Designing a nanobody against the cell filamentation protein Fic

How does a binder grip a surface crowded with charge? This site on Fic, a cell filamentation protein from the Terrabacteria group, is mostly helical and mixes acidic and basic side chains with nonpolar ones. Covering nonpolar groups is generally favorable, but charged groups that lose their water need new partners.

The target sequence is: MYEVITKLKKELDDRRPLNQNVVKNLRETIRVLWTYHSNAIEGNTLSLVETKIVLEEGITIGGTTLREHFEIINHAEAIDYIEDIVNRDIELSESVLKDIHRLILRNIDVSNAGKYRNIDVYIQGSQHIPPQPFLVEPQMQDLFLWYSQNKGSIHPVELAAKFHFKFVYIHPFIDGNGRTARLLMNLILMKGGYPPAILKSDSEQRVKYYKALEKASVDNNIEDFVQFVVDNVEDSLRMYLRVARPK

The starting nanobody is: EVQLVESGGGVVQPGRSLRLSCAASGFIFSYYSMHWVRQAPGKGLEWIGNIYTIGITFYNPSLKSLVTISRDDSTNTLYLQMNSLRAEDTAIYYCARRGYGAGSGNITEAFTSWGKGTLVTVSS

Co-folded model of the target and the binder:
């Protein structure tokens, strides 16, 4: 399952340090693509071009809501924060997770930003019922214990995919769980030396994504979701290798 | 159009403290993380630190114990508190906003909006 991406990762590592000028435009493109797709998965209606304009010029787009504008700006700031966490070798912790969520919901829902829910929630289109509120805090503590026990012993892409699934299974926030999960997954990937994976928002890829998560939740079978993440990591690795010169 | 105006510089004795201000206009200040950068005479740009919109700060490790960054979104003002100033802290101090799509690359390419700077001279 991980043979191809492990080989590609090694090829990328052999080319490090990457030429900053050569990869600069790719990193800028990825920041825009990641922000666009992750918000579009959650129903944001801005196009890729509109997302780019909002991020580059800091202006609002007519015909979109203020909430949608904040979703774009906030996600880009959360990416910057994740890059700081990775570059400074700061460990992923519950406080980092809550800070990412505070960034995601800034100016959208201040009272719930960075705070675990105290009500029951329902995931639209899923048979999975998230834990009752009183179980959220202990289950999140168990998730971080699992993370600390398994980092360094399982493949980083497997670690990232499983963390994403376990996080959304708990569904610890009232809102912003999907975007937060994808940010956390990529934080883990980047700490493992992998480029961020961009889960696409087109209807085919969204159906694959949601079906894999549902099968993991309902049938206790995460294999499709891990494979889905592996496939997206492969795409990102090949994208980086095209701009990095072989040596 | 984005405007950033630094103030509070001047001549100061070693060991003293100084607070710099950066007044922001032409954009919605509360939407952006902000940065302080400095340039000593004959040297390149040195990143001092940043502050995110939720108040989280990161600092250049070499300056971590000497500086504090804060912001007041109600007055669109960014602050840099510097303590125990040394002669090597003599520099032009700039506030800056990171350009979108630039990521954490080269400092000059990462920041697309800069102030004119304020000169701090540390001398006895």
């Amino acid at each position: 399952m991980y043979e191809v991406i492990t080989k590609l990762k090694k090829e990328l590592d052999d080319r490090r340090p990457l030429n900053q000028n050569v990869v600069k435009n790719l990193r800028e493109t990825i920041r825009v693509l990641w922000t666009y797709h992750s918000n579009a998965i959650e129903g944001n209606t801005l196009s890729l071009v509109e997302t780019k304009i909002v991020l580059e010029e800091g202006i609002t787009i007519g015909g979109t809501t203020l909430r949608e504008h904040f979703e774009i700006i906030n996600h880009a700031e959360a990416i910057d924060y994740i890059e700081d966490i990775v570059n400074r070798d700061i460990e992923l912790s519950e406080s980092v997770l809550k800070d990412i969520h505070r960034l995601i919901l800034r100016n959208i829902d201040v009272s719930n930003a960075g705070k675990y829910r105290n009500i029951d929630v329902y995931i639209q289109g899923s048979q999975h019922i998230p834990p009752q509120p009183f179980l959220v805090e202990p289950q999140m503590q168990d998730l971080f214990l699992w993370y600390s026990q398994n980092k360094g012993s399982i493949h980083p892409v497997e670690l990232a995919a499983k963390f994403h699934f376990k996080f959304v299974y708990i569904h610890p926030f009232i809102d912003g769980n999907g975007r937060t999960a994808r940010l956390l997954m990529n934080l883990i990937l980047m700490k493992g030396g992998y480029p961020p994976a961009i889960l696409k928002s087109d209807s085919e890829q969204r159906v694959k994504y949601y079906k894999a998560l549902e099968k993991a939740s309902v049938d206790n079978n995460i294999e499709d979701f891990v494979q889905f993440v592996v496939d997206n990591v492969e795409d990102s690795l090949r994208m980086y290798l095209r701009v990095a010169r072989p040596k | 159009e984005v405007q950033l105006v630094e103030s509070g510089g001047g001549v100061v004795q070693p060991g003293r403290s100084l607070r710099l201000s950066c007044a922001a206009s032409g954009f919605i200040f509360s939407y952006y993380s902000m940065h302080w950068v400095r340039q000593a005479p004959g040297k390149g740009l040195e990143w001092i630190g940043n502050i995110y919109t939720i108040g989280i700060t990161f600092y250049n490790p070499s300056l971590k114990s000497l500086v504090t960054i804060s912001r007041d979104d109600s007055t669109n003002t960014l602050y840099l508190q510097m303590n125990s100033l040394r002669a090597e802290d003599t520099a032009i101090y700039y506030c800056a906003r990171r350009g979108y799509g630039a990521g954490s690359g080269n400092i000059t390419e990462a920041f697309t909006s800069w102030g004119k700077g304020t000169l701090v001279t540390v001398s006895s």

Residues are numbered sequentially along each chain, not by an antibody scheme. All structures and changes in binding here come from computation, and none is measured experimentally.

At the start, the binder's CDR2 loop makes most of the contacts, around target Glu77, Tyr81 and Asp84, with CDR1 and CDR3 adding others. Each mutant is made from the incumbent, the best design so far, and compared with it.

1. What do Ile54Val, Tyr100Leu and Glu109Gly do together? Binder Ile54 rests against target Asp99, Arg102 and Leu103, while in CDR3, Tyr100 meets target Leu55 and Glu56, and Glu109 meets target Lys24. The mutant is predicted to bind worse and is dropped. Val54 trades target Asp99 for Arg106, and neither new CDR3 residue keeps a steady contact. A loosened CDR3 may be the cause, though no swap is isolated.

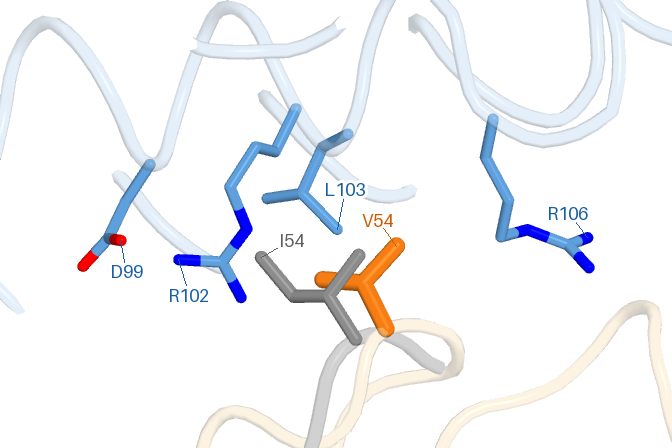
Ile54Val beside target Asp99, Arg102, Leu103 and Arg106, with the old side chain gray, the new one orange and target residues blue. The close-ups each come from a single predicted structure, whose polar contacts are dashed; a bond that most other predictions lack is treated as absent in the text.

2. How does CDR3 respond to Tyr100Leu, Gly101Phe and Gly103Ser? Tyr100 lies on target Leu55 and Glu56, Gly101 grazes target Glu28 and Arg31, and Gly103 grazes target Glu83. The combination is predicted to be beneficial and becomes the incumbent. Phe101 lies against target Glu28, Val32, Lys52, Leu55 and Glu56. Leu100 reaches target Leu55, Ile73 and Ala76, its backbone hydrogen-bonding to target Arg31, and Ser103 meets target Arg27. The ring plausibly covers nonpolar surface that glycine leaves open, including the carbon stems of charged side chains, but the swaps share the credit.

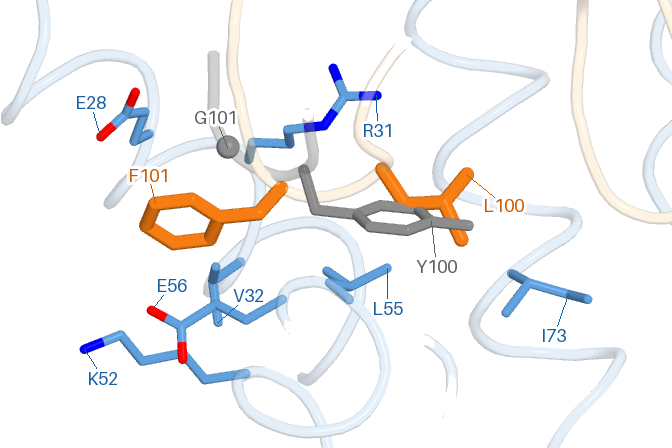
Tyr100Leu and Gly101Phe with target Glu28, Arg31, Val32, Leu55 and Ile73.

3. What follows from Phe101Met and Ser104Tyr? Phe101 covers the patch around target Val32 and Leu55, and Ser104 only brushes target Arg27. The pair is predicted to be neutral, so the incumbent stays. Met101 keeps the ring's partners except target Lys52, while Tyr104 lies on target Arg27 and Glu83. Flexible, nonpolar methionine may substitute adequately, or the tyrosine may offset a loss.

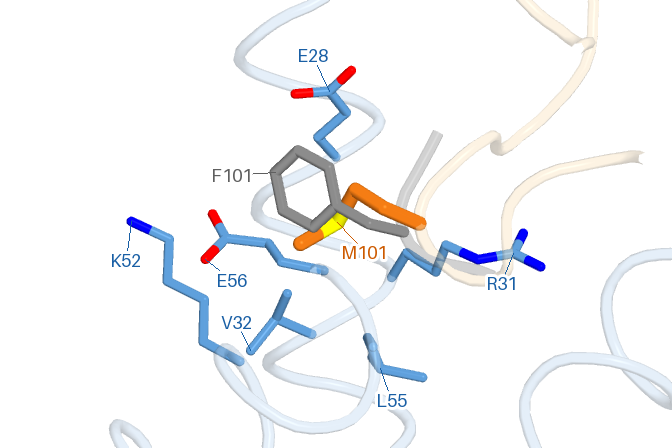
Phe101Met among target Glu28, Val32, Lys52, Leu55 and Glu56.

4. What happens when Ile54Val is paired with Thr112Asp? Ile54 now touches target Asp99, Arg102, Leu103 and Arg106, and Thr112 in CDR3 has no steady partner. This mutant is predicted to bind better, and both swaps are kept. Val54 gives up target Asp99, and Asp112 makes no lasting contact. The backbone of binder Ser103 gains a hydrogen bond to target Glu28, but binder Asp73 loses its salt bridge to target Arg106. These mixed changes do not explain the gain.

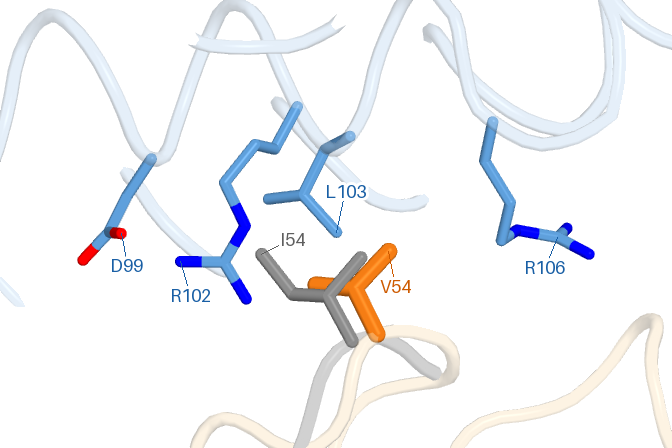
Ile54Val with target Asp99, Arg102, Leu103 and Arg106.

5. How are two positive charges, Ser30Lys and Phe101Arg, received? The backbone of Ser30 in CDR1 hydrogen-bonds to target Arg106, and Phe101's patch includes acidic target Glu28 and Glu56. The swaps are predicted to be strongly deleterious. Lys30 loses the hydrogen bond, and Arg101 retains only target Glu56. Despite its acids, the patch seems to prefer nonpolar cover, and lysine may also be repelled by target Arg106.

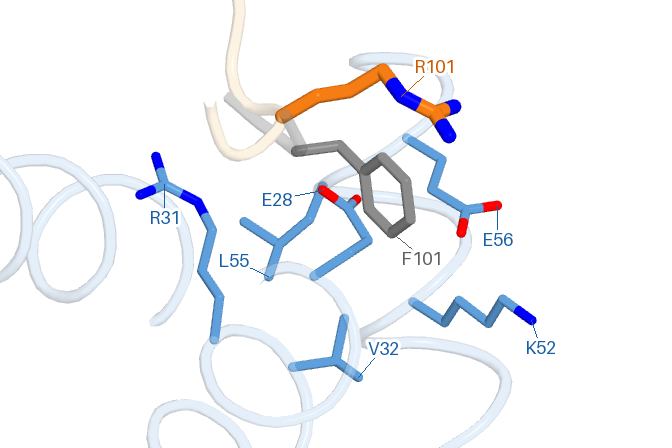
Phe101Arg with target Glu28, Val32, Leu55 and Glu56.

6. What comes of Ile56Thr, Leu100Glu and Ser104Val? Ile56 in CDR2 sits on target Tyr81 and Asp99, Leu100 sits on target Leu55 and Ile73, and Ser104 skims target Arg27. The mutant is predicted to bind far worse. It has no reliably modelled position on the target, so new contacts cannot be read. Putting a carboxylate against nonpolar residues is a likely cost, as is shrinking the cover on target Tyr81.

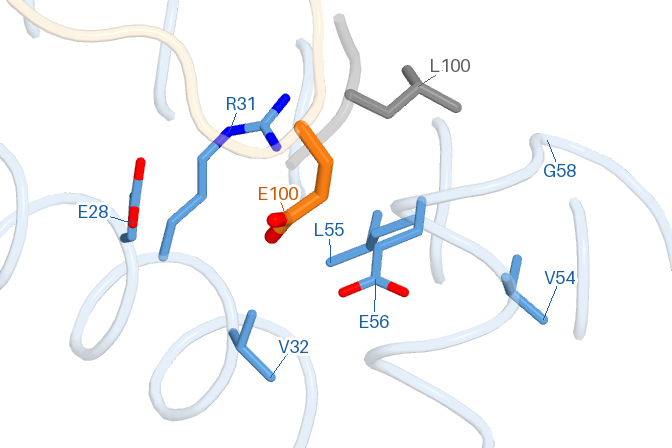
Leu100Glu with target Arg31, Val32, Val54 and Leu55.

7. Where do Tyr31Phe, Tyr52Ala and Glu109Tyr lead? Binder Tyr31 touches target His69, Phe70 and Ile73, hydrogen-bonding to the histidine. Binder Tyr52 nestles among target Glu77, Asp80, Tyr81 and Leu103, bonding to target Asp84 and the helix backbone, while Glu109 grazes target Gln20. The set is predicted to be very harmful, and no dependable complex emerges. Losing both ring and hydroxyl at binder position 52 is the likeliest cause, though it is not tested alone.

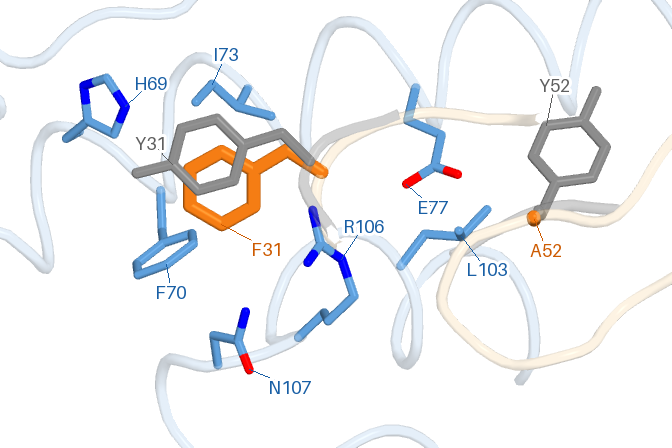
Tyr31Phe and Tyr52Ala, overlaid on the incumbent's pose, with target His69, Phe70, Ile73, Glu77 and Leu103.

8. How do the larger side chains of Phe58Tyr, Phe101Trp and Ser103Asn fare? Phe58 in CDR2 contacts target Tyr81, Asp84, Arg88 and Ile90, Phe101 spans target Val32 and Leu55, and Ser103 meets target Arg27 and Glu28. Predicted binding is far worse. Trp101 holds only target Glu56, Tyr58 loses target Asp84, and Asn103 loses target Glu28. Binder Tyr52 also loses its bonds to the target backbone, suggesting that the added bulk unseats both loops.

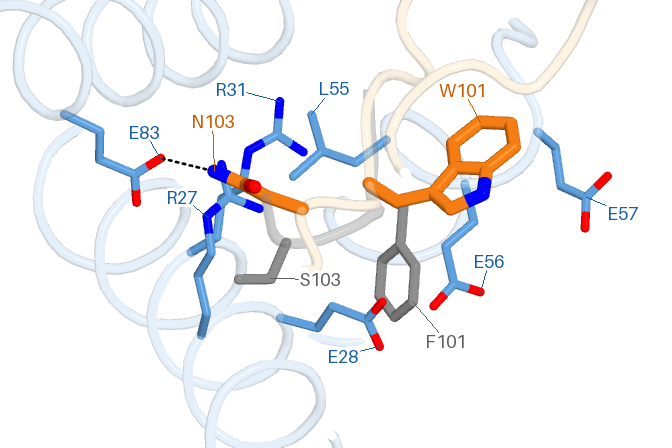
Phe101Trp and Ser103Asn with target Arg27, Glu28, Leu55 and Glu56.

9. What about smaller ones, with Phe101Leu, Ser103Ala and Glu109Gly? Phe101's contacts extend to target Lys52, Ser103's backbone bonds to target Glu28, and Glu109 skims target Gln20. This mutant is predicted to be deleterious. Leu101 keeps most of the patch but misses target Lys52, Ala103 retains only target Arg27, and Gly109 just brushes target Lys24. Thinner CDR3 packing may be responsible, though the neutral methionine mutant also misses that Lys52 contact.

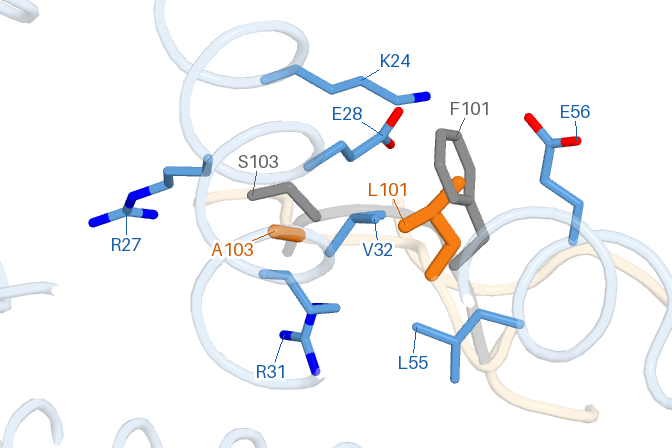
Phe101Leu and Ser103Ala with target Arg27, Glu28, Val32 and Leu55.

10. What is the effect of Tyr32Thr with the reversion Val54Ile? Tyr32 in CDR1 lightly touches target Glu57 and Gly58, and Val54 lies on target Arg102, Leu103 and Arg106. The pair is predicted to be highly deleterious. Ile54 keeps valine's partners, Thr32 has no steady contact, and binder Leu100 and Phe101 lose target Ile73 and Lys52, respectively. The local contacts hardly explain so large a drop, but Tyr32 might help support CDR3.

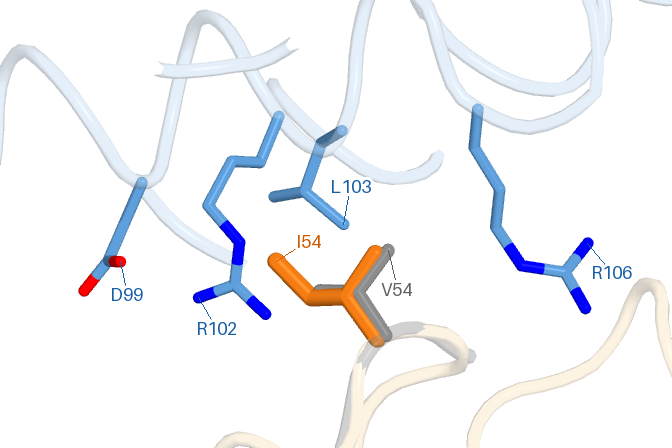
Val54Ile with target Asp99, Arg102, Leu103 and Arg106.

11. How do Phe101Leu and Glu109Gly behave with binder Ser103 left in place? Again, Phe101 covers the patch around target Val32, and Glu109 scarcely reaches target Gln20. The two swaps are predicted to be harmful. Leu101 leans only on target Leu55 and Glu56, with a backbone bond to target Arg31, and Gly109 has no stable partner. Leucine probably covers the patch less well, though glycine could also make the loop too mobile.

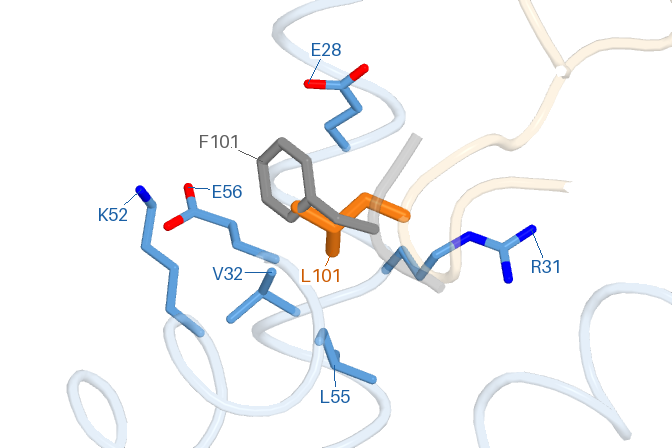
Phe101Leu with target Glu28, Arg31, Val32, Leu55 and Glu56.

12. What if Phe101Leu comes with Phe58His and Phe111Leu instead? Phe101 sits on its usual patch, Phe58 on target Tyr81, Asp84, Arg88 and Ile90, and Phe111 in CDR3 has no steady target contact. The mutant is predicted to bind worse. Leu101 loses target Glu28, Val32 and Lys52, His58 loses target Asp84 and Ile90, and Leu111 gains nothing. Binder Asn50 and Tyr52 also shed hydrogen bonds, so reduced nonpolar cover may loosen both loops.

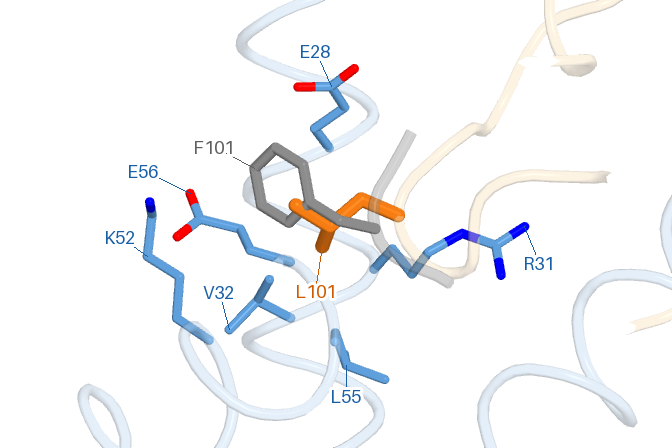
Phe101Leu with target Glu28, Val32, Lys52 and Leu55.

13. How do Phe58Gln, Leu100Ile and Phe101Ile compare with the incumbent? The old side chains reach nonpolar target residues: Tyr81 and Ile90 for the first, Leu55 and Ile73 for the second, and Val32 and Leu55 for the third. The swaps are predicted to be severely harmful. Gln58 exchanges its packing for a hydrogen bond to target Arg88, Ile100 loses target Ile73, and Ile101 loses target Val32 and Lys52. A polar bond apparently cannot replace that cover, and isoleucine's branching near the backbone may limit its reach.

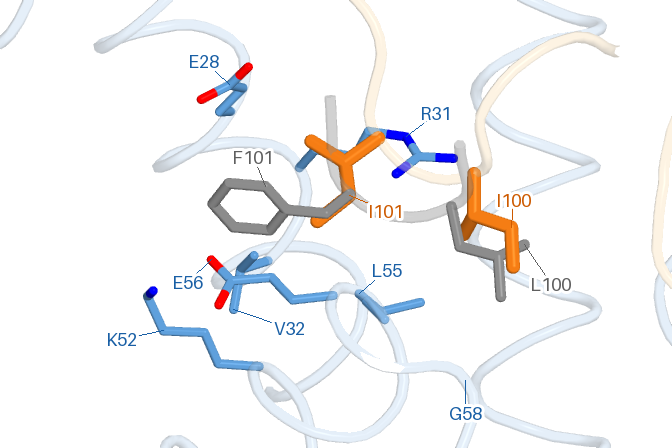
Phe101Ile and Leu100Ile with target Arg31, Val32, Lys52 and Leu55.

14. What results from Tyr32His, Asn50Val and Thr53Lys? Tyr32 brushes target Glu57 and Gly58. In CDR2, Asn50 hydrogen-bonds to target Asp84, and Thr53 to target Glu77 and Arg106. Binding is predicted to be far worse, with no trustworthy placement of the binder. Valine's side chain cannot hydrogen-bond, and a long, positive lysine probably fits poorly where threonine bridges an acid and a base. Any of the three swaps could contribute.

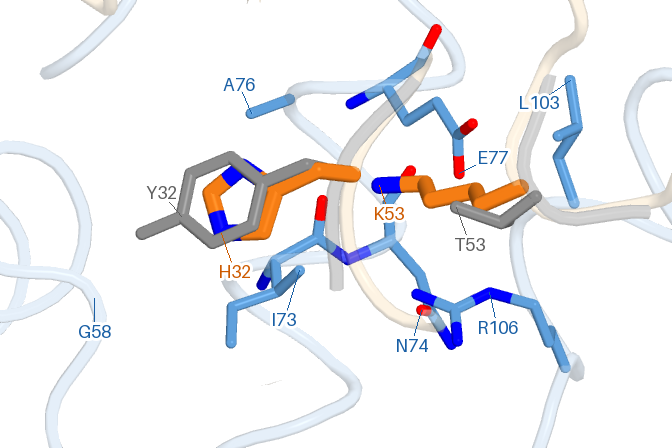
Thr53Lys and Tyr32His, overlaid on the incumbent's pose, with target Gly58, Ile73, Glu77 and Arg106.

15. What do Thr108Leu and Ala110Val bring to CDR3? Neither old residue has a steady target contact. The pair is predicted to be helpful and joins the incumbent. The new side chains also lack target partners, but binder Ser103 gains a hydrogen bond to target Arg27, and the backbone of binder Gly105 gains one to target Gln20. The effect is probably indirect, with larger nonpolar residues adjusting the loop's shape.

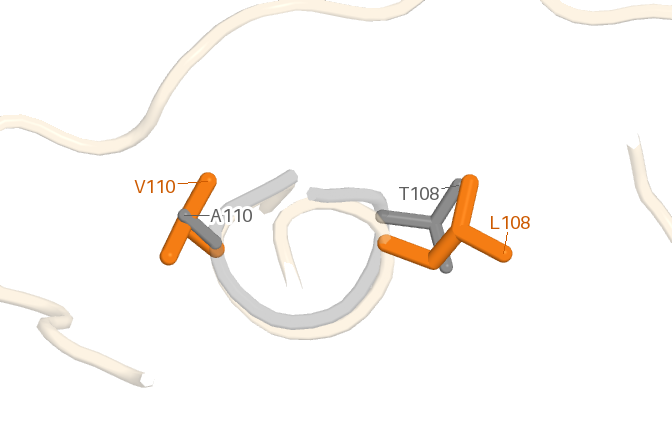
Thr108Leu and Ala110Val, with no target residue close enough to draw.

16. How does CDR2 take Tyr52Arg and Val54Gln? Tyr52 has acidic neighbors in target Glu77, Asp80 and Asp84, and Val54 rests on target Arg102, Leu103 and Arg106. The mutant is predicted to be strongly deleterious and yields no reliable bound arrangement. Arginine complements the charge but presumably cannot reproduce tyrosine's fit and hydrogen bonds, while glutamine puts a polar group where valine meets target Leu103.

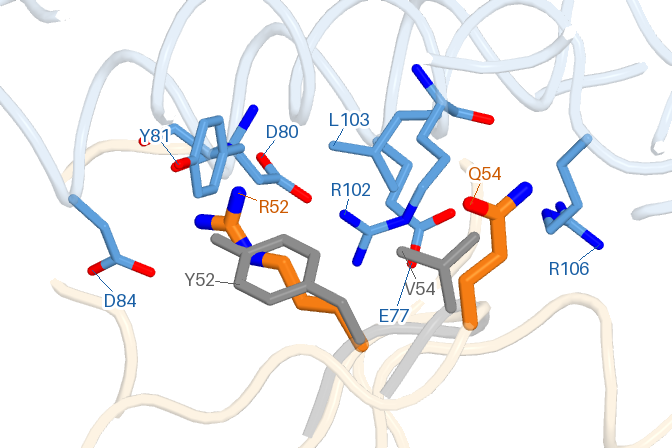
Tyr52Arg and Val54Gln, overlaid on the incumbent's pose, with target Glu77, Asp80, Tyr81, Asp84 and Leu103.

The best design is mutant 15, which carries Ile54Val, Tyr100Leu, Gly101Phe, Gly103Ser, Thr108Leu, Ala110Val and Thr112Asp. Its interface is confidently modelled, and it is predicted to bind far better than the start.

Its sequence is: EVQLVESGGGVVQPGRSLRLSCAASGFIFSYYSMHWVRQAPGKGLEWIGNIYTVGITFYNPSLKSLVTISRDDSTNTLYLQMNSLRAEDTAIYYCARRGLFASSGNILEVFDSWGKGTLVTVSS

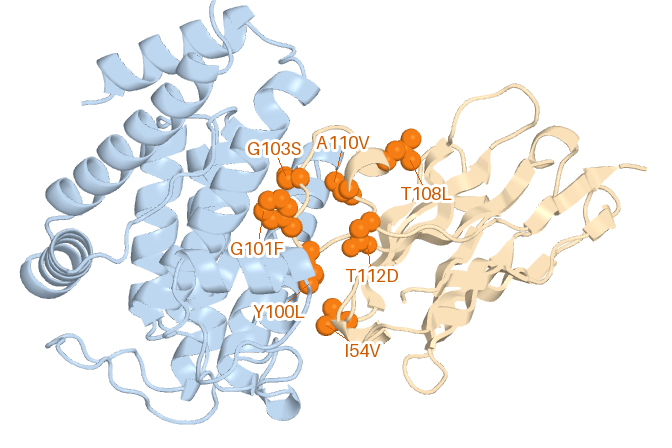
The final complex, with the target pale blue, the binder pale orange and side chains that differ from the start as orange spheres.

The predictions favor a binder that preserves the CDR2 core. That means Tyr52 for its ring and hydroxyl, small polar Asn50 and Thr53 to bond with target Asp84, Glu77 and Arg106, nonpolar Ile56 and Phe58 over target Tyr81, and compact Val54 by target Leu103. In CDR3 they favor Leu100 against target Leu55 and Ile73, together with Phe101 across target Val32 and Leu55, where methionine is a possible alternative. Binder Ser103 adds polar contacts, while Leu108, Val110 and Asp112 may help indirectly. The CDR1 tyrosines appear worth keeping.

The predictions disfavor mutants that put charge at binder positions 52, 53, 100 or 101, more polar side chains at 54, 56 or 58, or tryptophan, leucine or isoleucine at 101. Because every mutant combines swaps, these preferences are inferences. Together they suggest that this charged site is best met with well-fitted nonpolar side chains and a few precisely placed hydrogen bonds.